# A nanobody against a head decoration protein

The target is a head decoration protein from Enterobacteriaceae. Its site consists mostly of loops and short strands and carries several acidic side chains.

Target sequence: MPTPYTQLLSGTQELVSTLACFASAGEIKARTPLMQNGAGLMVEWDGTPGKAVYLTISDINTATKNRAQVYKCGVFNIDEINWPDTADTFEKKVSAFVGSGISVQPLGQ

Starting nanobody, numbered sequentially rather than by an antibody scheme: QVQLVESGGGLVQAGGSLRLSCAASGFSGDIYSMHWYRQAPGKEREWVAAIYAEDGSTHYADSVKGRFTISRDNAKNTVYLQMNSLKPEDTAVYYCNVKLGELGRGRDRYWGQGTQVTVSS

Structure prediction before any mutation:
């Protein structure tokens, strides 16, 4: 039975999660690309190619919680990710995670 | 109250240059990122450029890369957009957008009223 819903996964690679440490800032929504800051802590990815390393699983308030599980590996539906405005083209989105365990692509690939 | 004031717009011939400024005031805390957007008549608003406070990284839309430069003056809480080699397609109202670091993305996004840039052929 097909499920009439928006689909997060766009491939068959097993999801892997890990514990990540966050810089204390504000709230980060689920399915947001993350990168390391200069101290090695997670912040929202800023649009720099190849710097995205993780994807948030849930909404996180980094002002009150500095650790959370994140996606480390998987093939994700490019249309379900909360991209920053700096990722204004398909090419920028696909290049975000190059070198990580995460890939993004449209459904039906 | 948070205020963003854009300035520097005007009429310029194709190939010319303009420098836009956005002065931010009336807030507490640190700026997380500063952005420029533009909206041409009859078109949707589009993102143009961004600068991030933590590492100073800059990002550009493909249509302006190599021609526009975003920069900031932390002491004045001002962001600039240097626009060179202007084309008629750059004609739009340019809007400044600022995100603050401590309160999350949606609640602290602030917009200016815009400045008109008109590039004649």
């Amino acid at each position: 039975m097909p499920t009439p819903y928006t689909q997060l996964l766009s491939g068959t690679q097993e999801l892997v999660s890990t514990l990540a440490c966050f810089a204390s800032a504000g709230e980060i929504k689920a399915r947001t690309p993350l990168m390391q800051n200069g101290a090695g802590l997670m912040v929202e990815w800023d649009g720099t190619p190849g710097k995205a390393v993780y994807l948030t699983i849930s909404d996180i308030n980094t002002a009150t919680k500095n650790r959370a599980q994140v996606y480390k590996c998987g093939v994700f539906n490019i249309d379900e990710i909360n991209w920053p405005d700096t990722a204004d083209t398909f090419e920028k989105k696909v290049s975000a995670f190059v070198g990580s365990g995460i890939s993004v692509q449209p459904l039906g690939q | 109250q948070v205020q963003l004031v854009e300035s520097g717009g005007g009429l310029v011939q194709a190939g010319g240059s303009l420098r836009l400024s956005c002065a931010a005031s009336g807030f507490s805390g640190d700026i997380y990122s500063m952005h420029w957007y533009r909206q041409a008549p009859g078109k949707e608003r589009e993102w143009v450029a961004a600068i991030y406070a933590e590492d100073g990284s800059t990002h550009y839309a493909d249509s302006v890369k190599g021609r526009f430069t975003i920069s900031r003056d932390n002491a004045k809480n001002t962001v600039y957009l240097q626009m060179n080699s202007l084309k008629p397609e750059d004609t739009a109202v340019y809007y400044c957008n600022v995100k603050l670091g401590e309160l999350g993305r949606g609640r602290d996004r602030y917009w200016g009223q815009g400045t008109q840039v008109t590039v004649s052929s």

Every structure and binding outcome here comes from prediction, not measurement.

At the start, the binder's framework residues Tyr37 and Trp47 meet target Asp85, while its CDR2 gathers around target Asp46. Each variant is built on the incumbent, the best design so far, and compared with it.

## CDR2 and CDR3 along the acidic surface

Would Y52N + L103M make a stronger or a weaker candidate? Weaker, the prediction suggests. Binder Tyr52 in CDR2 rests against target Asp46 and Thr86, while Leu103 in CDR3 has no stable partner. The variant cannot be placed reliably, so contacts offer no explanation.

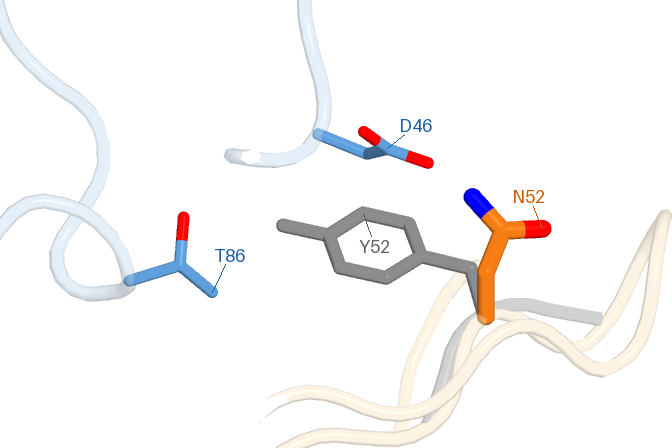
Y52N laid onto the earlier pose near target Asp46 and Thr86, with old side chains gray, new ones orange and target residues blue. Throughout, dashed lines are the polar contacts of just the one model drawn; the text counts only contacts that most of the models share.

Is D55T + E102D + L103M bad news for binding? No, it is predicted to be very good news, and becomes the incumbent. Threonine removes the binder's Asp55 charge from beside target Asp46, plausibly easing repulsion. Binder Met103 reaches target Glu44, while Asp102, like the glutamate before it, only grazes target Ala25 and Gly26. Binder Asp62 also gains a salt bridge to target Lys92. No single substitution can claim the credit.

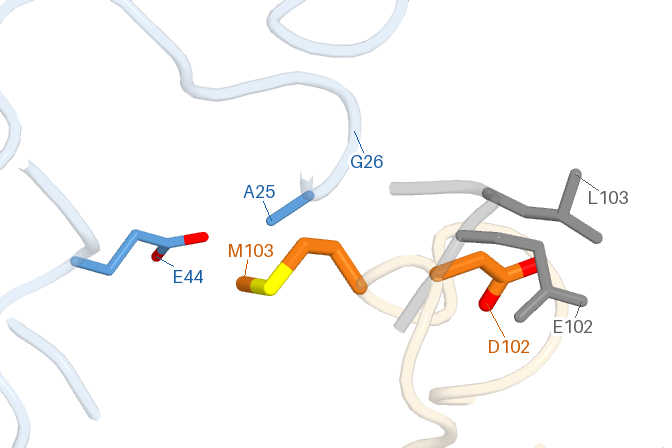
E102D and L103M with target Ala25, Gly26 and Glu44.

Does E54D + H59T lose or gain affinity? It is predicted to lose a great deal. In the incumbent's CDR2, Glu54 touches target Asn37, and His59 lies against target Asp46, Gly47, Thr48 and Thr86. The variant has no dependable pose; threonine may be too short to replace that ring.

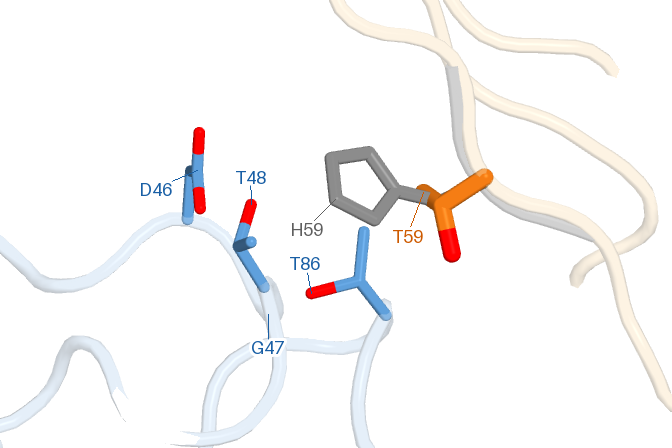
H59T laid onto the earlier pose near target Asp46, Gly47, Thr48 and Thr86.

## CDR1 and the neighboring loops

Would S28T + Y32H + E54D compromise the binder's hold? Unlikely; the modelled hold stays about the same. Binder position 28 remains without a steady partner, His32 gives up tyrosine's faint touch on target Glu44, and the shorter Asp54 loses target Asn37. Tolerance of E54D here points toward H59T as the previous variant's problem.

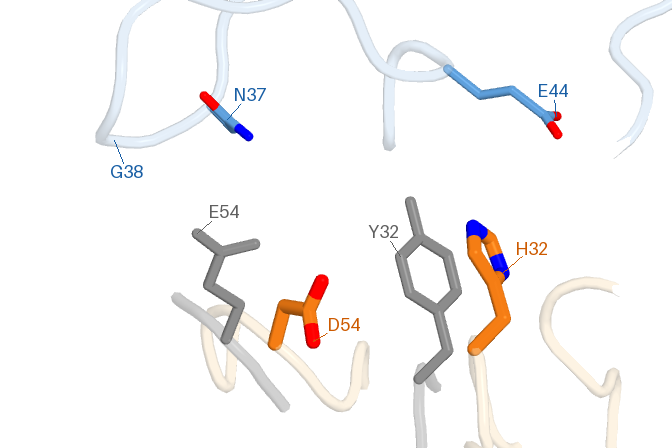
E54D and Y32H with target Asn37, Gly38 and Glu44.

Is A50G + S57H + D102F a stronger or a weaker candidate? Weaker, by prediction. Binder His57 keeps serine's hydrogen bond to target Asp46 and adds one to Thr48. However, binder Gly50 loses alanine's light contact with target Thr86, and Phe102 merely skims target Ala25, Gly26 and Ala63. A poorly buried aromatic ring and a more flexible backbone may outweigh the added bond.

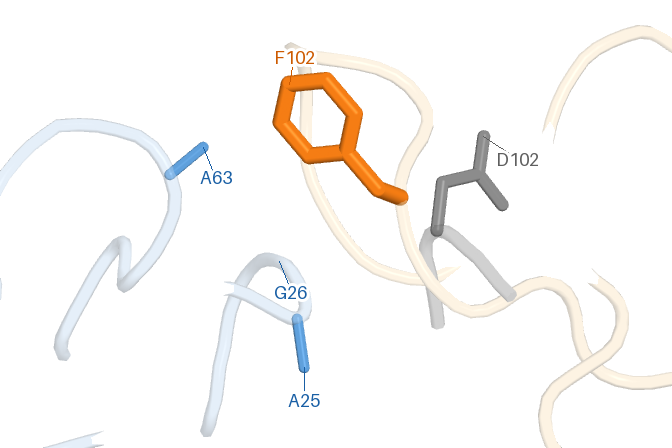
D102F with target Ala25, Gly26 and Ala63.

Does Y32H + E54D spell trouble for binding? The prediction is neither good nor bad. The binder again lets go of target Glu44 at position 32 and Asn37 at position 54. The outcome matches the version containing S28T, so that substitution appears neutral.

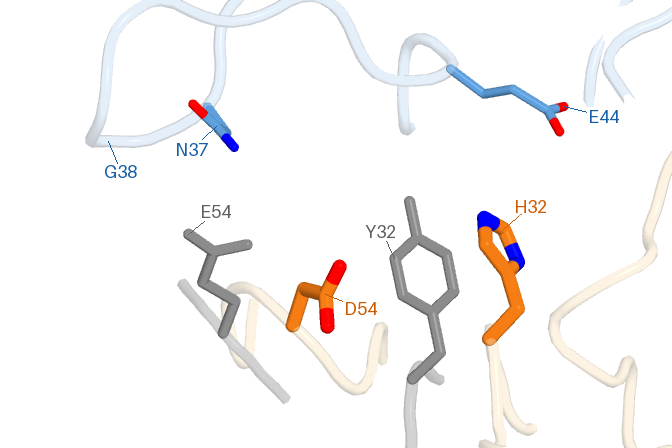
E54D and Y32H beside target Asn37, Gly38 and Glu44.

## CDR3 and the target's strands

Is affinity lost or gained with S57T + D102S + M103R? Lost, according to the model. Binder Thr57 preserves the hydrogen bond to target Asp46, but Ser102 has no steady partner. Binder Arg103 abandons methionine's contact with target Glu44 and only brushes Gly26, Glu27 and Asn61. An acidic neighborhood evidently does not guarantee arginine a salt bridge.

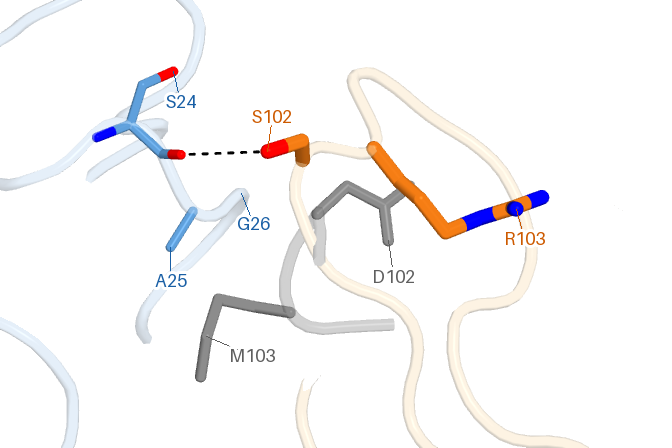
M103R and D102S near target Ser24, Ala25 and Gly26, with the old binder laid onto the new pose.

Would Y32H + G101L loosen the hold? Unlikely; the predicted hold tightens, and this variant becomes the incumbent. Binder His32 touches target Glu44 as lightly as tyrosine does, while Leu101 sets a nonpolar side chain against target Ala25, where glycine offers none. Leucine is the likelier contributor, though it is not tested alone.

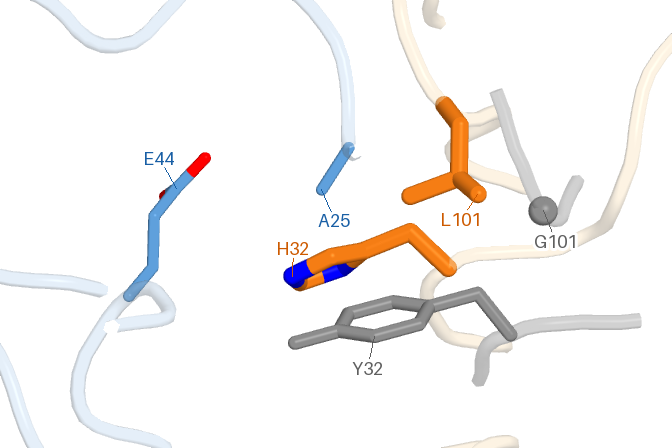
Y32H and G101L with target Ala25 and Glu44.

Would H59Y + K99R be stronger or weaker? Much weaker, the prediction says, with no trustworthy pose. In the incumbent, His59 hydrogen-bonds to the backbone of target Asp46, and Lys99 in CDR3 forms a salt bridge with target Glu44. Both replacements are bulkier and may disturb those fits.

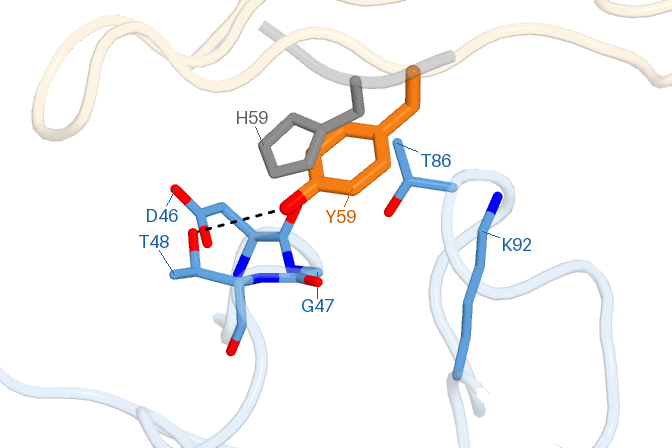
H59Y with target Asp46, Gly47, Thr48, Thr86 and Lys92.

## Around target Glu44 and Asp46

Is Y52N + G106Y bad news for the binder? No, it is good news for predicted binding, and is carried forward. Binder Asn52 trades tyrosine's contact with target Asp46 and Thr86 for a hydrogen bond to Asp46, a natural partner for an amide. Position 106 makes no steady target contact before or after.

Binder His32 now settles against target Val43 and Glu44, bonding to the latter's backbone. Meanwhile, the binder loses its Glu54 and Ser57 hydrogen bonds to target Asn37 and Asp46, respectively, and its Asp62 bridge to target Lys92. Y52N also appears in an earlier losing variant, so the surrounding sequence seems to matter.

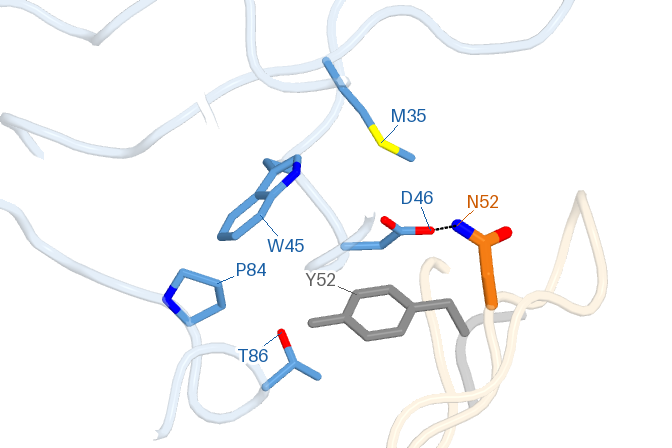
Y52N with target Met35, Trp45, Asp46, Pro84 and Thr86.

Does E54T + S57R + H59E lose or gain affinity? The model predicts a large loss and finds no reliable pose. The incumbent's Glu54, Ser57 and His59 hydrogen-bond to the target's Gly38 backbone, Thr48 and Asp46 backbone, respectively. Glutamate at binder position 59 may also reintroduce repulsion with target Asp46.

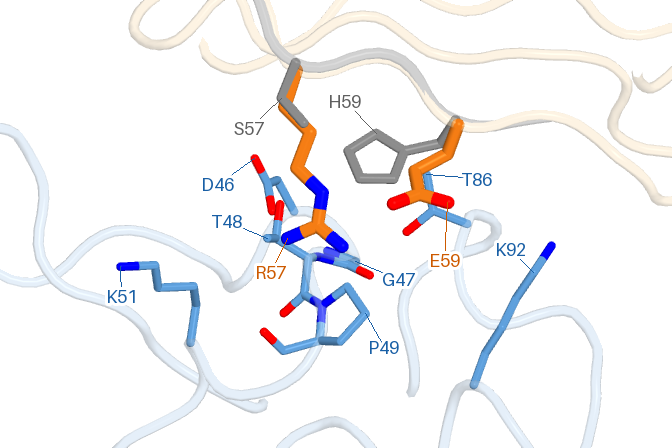
H59E and S57R laid onto the earlier pose near target Asp46, Gly47, Thr48 and Thr86.

Would A50D + K99H + R107L compromise the hold? Yes, severely in the prediction, which leaves the pose uncertain. Binder Lys99 and Arg107 both form salt bridges with target Glu44; leucine cannot, and histidine is usually neutral. Binder Asp50 also puts a charge where alanine grazes target Thr86.

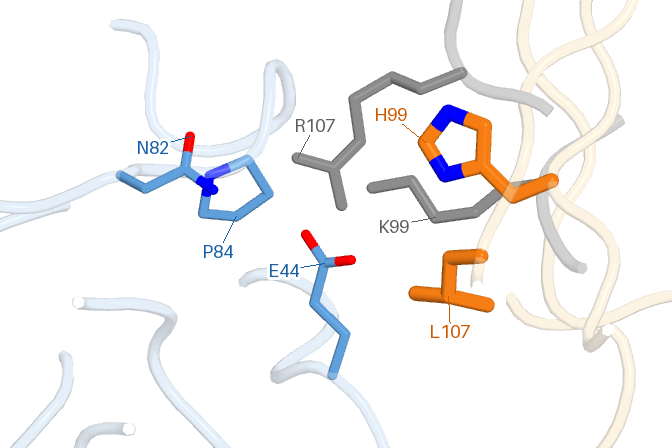
R107L and K99H laid onto the earlier pose near target Glu44, Asn82 and Pro84.

Is H32R + N52M + M103V the stronger or the weaker candidate? Predicted to be far weaker. The pose shifts: binder Arg32 gains a salt bridge to target Glu44 but loses histidine's backbone bond, and binder Lys99 switches from target Glu44 to Asp85. Binder Met52 touches target Asp46 without a hydrogen bond. Binder Val103 meets target Asn61, whereas methionine nestles against target Ile28, Leu34 and Glu44 and pairs backbones with Glu27. One new salt bridge apparently cannot repay these losses.

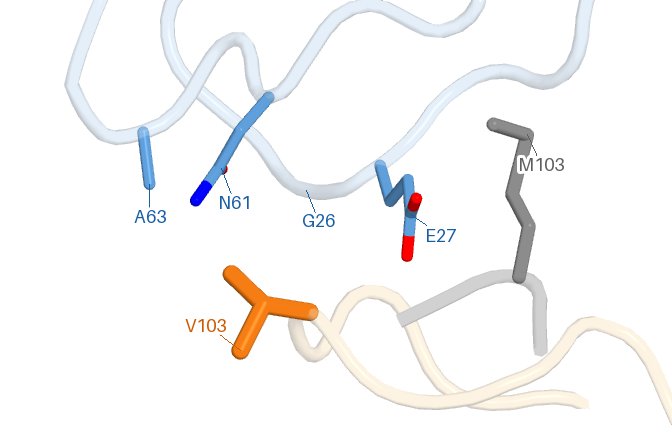
M103V near target Gly26, Glu27, Asn61 and Ala63, with the old binder laid onto the new pose.

## The CDR3 loop and its partners

Does L101V + R107Q bode ill for binding? Yes, the predicted setback is large. Binder Val101 touches target Ala25 instead of leucine's current partner, Val43, and neutral Gln107 loses the bridge to target Glu44. Binder His32 also loses both Val43 and Glu44 on the target, suggesting that these contacts support one another.

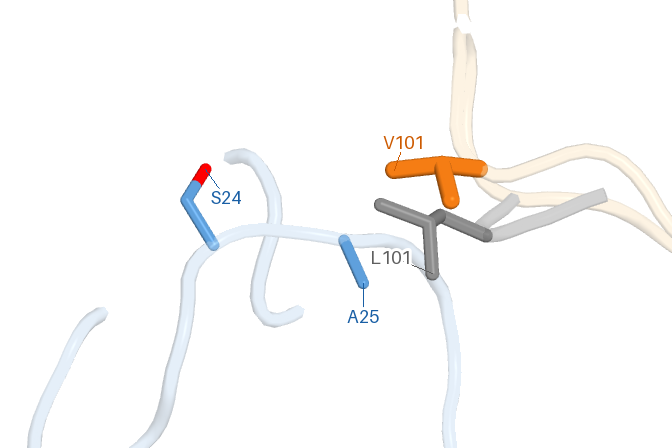
L101V near target Ser24 and Ala25, with the old binder laid onto the new pose.

Does affinity fall or rise with K99R + D102S? It is predicted to fall. Binder Arg99 keeps the salt bridge, but the close packing of binder positions 32, 99 and 103 against target Glu44 disappears. Binder Ser102 bonds backbone to backbone with target Ala25, replacing aspartate's bond to the target's Glu27 backbone. Keeping a charge need not preserve a fit.

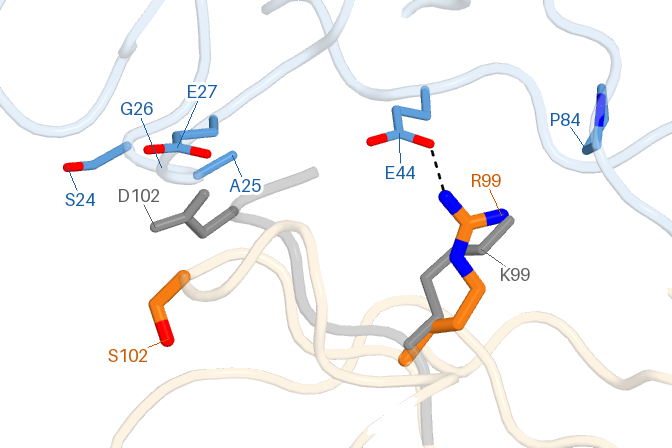
D102S and K99R with target Ala25, Gly26, Glu27 and Glu44.

Would A50I + S57T + M103I weaken the hold? Yes, the modelled hold suffers greatly, and no convincing pose emerges. All three replacements branch near the backbone. That shape may fit poorly where binder Ala50 grazes target Thr86, Ser57 bonds to target Thr48, and flexible Met103 reaches target Ile28 and Leu34.

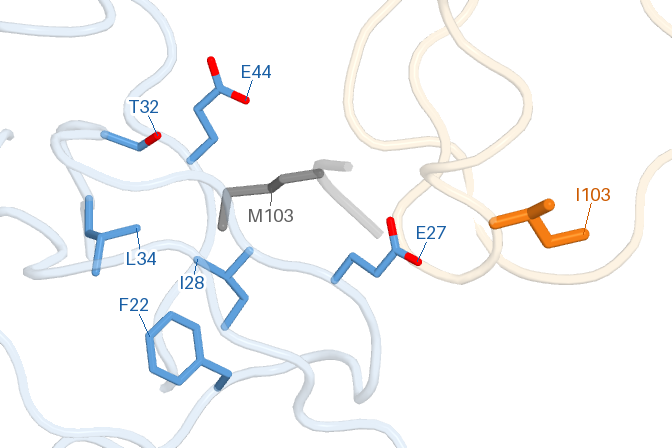
M103I laid onto the earlier pose near target Glu27, Ile28, Leu34 and Glu44.

Would L101G + R107H be stronger or weaker? Much weaker, as modelled. Binder Gly101 gives up target Val43 and only brushes Ala25, while His107 loses the bridge to target Glu44. Binder His32 slips from target Glu44 and Asp46. Binder Asp62 regains target Lys92, as it does with L101V + R107Q, without rescuing the design.

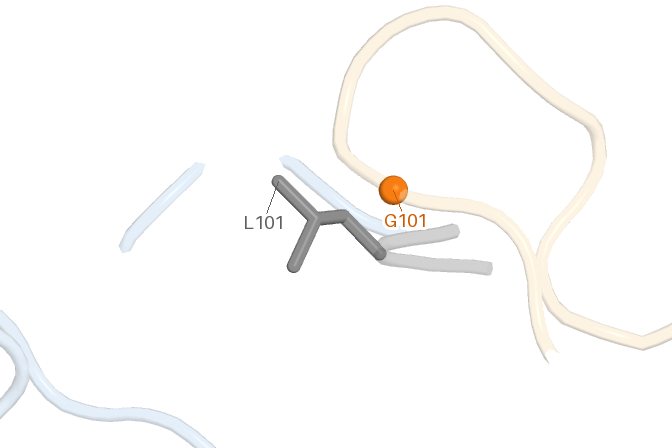
L101G with the old binder laid onto the new pose, and no target residue near enough to draw.

## What the target asks of a binder

The best design carries Y32H + Y52N + D55T + G101L + E102D + L103M + G106Y. It is predicted to bind far better than the start, with a confidently modelled interface.

Final sequence: QVQLVESGGGLVQAGGSLRLSCAASGFSGDIHSMHWYRQAPGKEREWVAAINAETGSTHYADSVKGRFTISRDNAKNTVYLQMNSLKPEDTAVYYCNVKLLDMGRYRDRYWGQGTQVTVSS

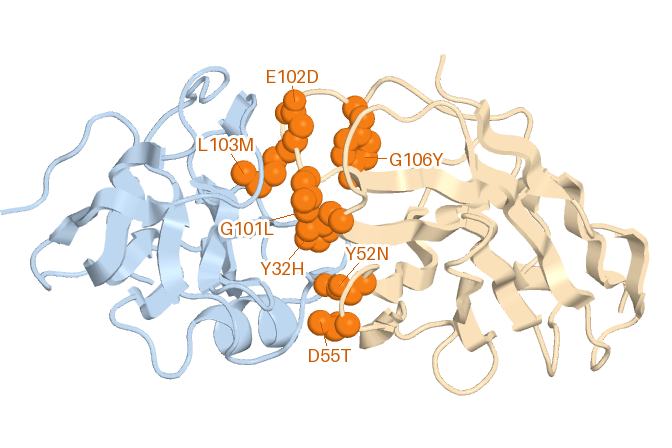
The final complex, with the target pale blue, the binder pale orange and side chains that differ from the start as orange spheres.

The predictions favor surrounding target Glu44 with the binder's positive Lys99 and Arg107, plus His32 bonding to its backbone. Near target Asp46, they favor neutral polar binder residues: Asn52, Thr55, Ser57 and especially His59, whose every tested replacement belongs to a far poorer variant.

In CDR3, they favor nonpolar reach, with Leu101 against target Val43 and Met103 against target Ile28 and Leu34. Binder Asp102, Met103 and Gly104 hydrogen-bond to the target's Glu27 backbone. The framework's aromatic Tyr37 and Trp47 remain against target Asp85, though neither is varied.

Because substitutions come in groups, these preferences are inferences. The predictions argue against negative charge beside target Asp46, removing the positive charges around target Glu44, shortening binder Leu101, and replacing binder Met103 with a branched or charged side chain.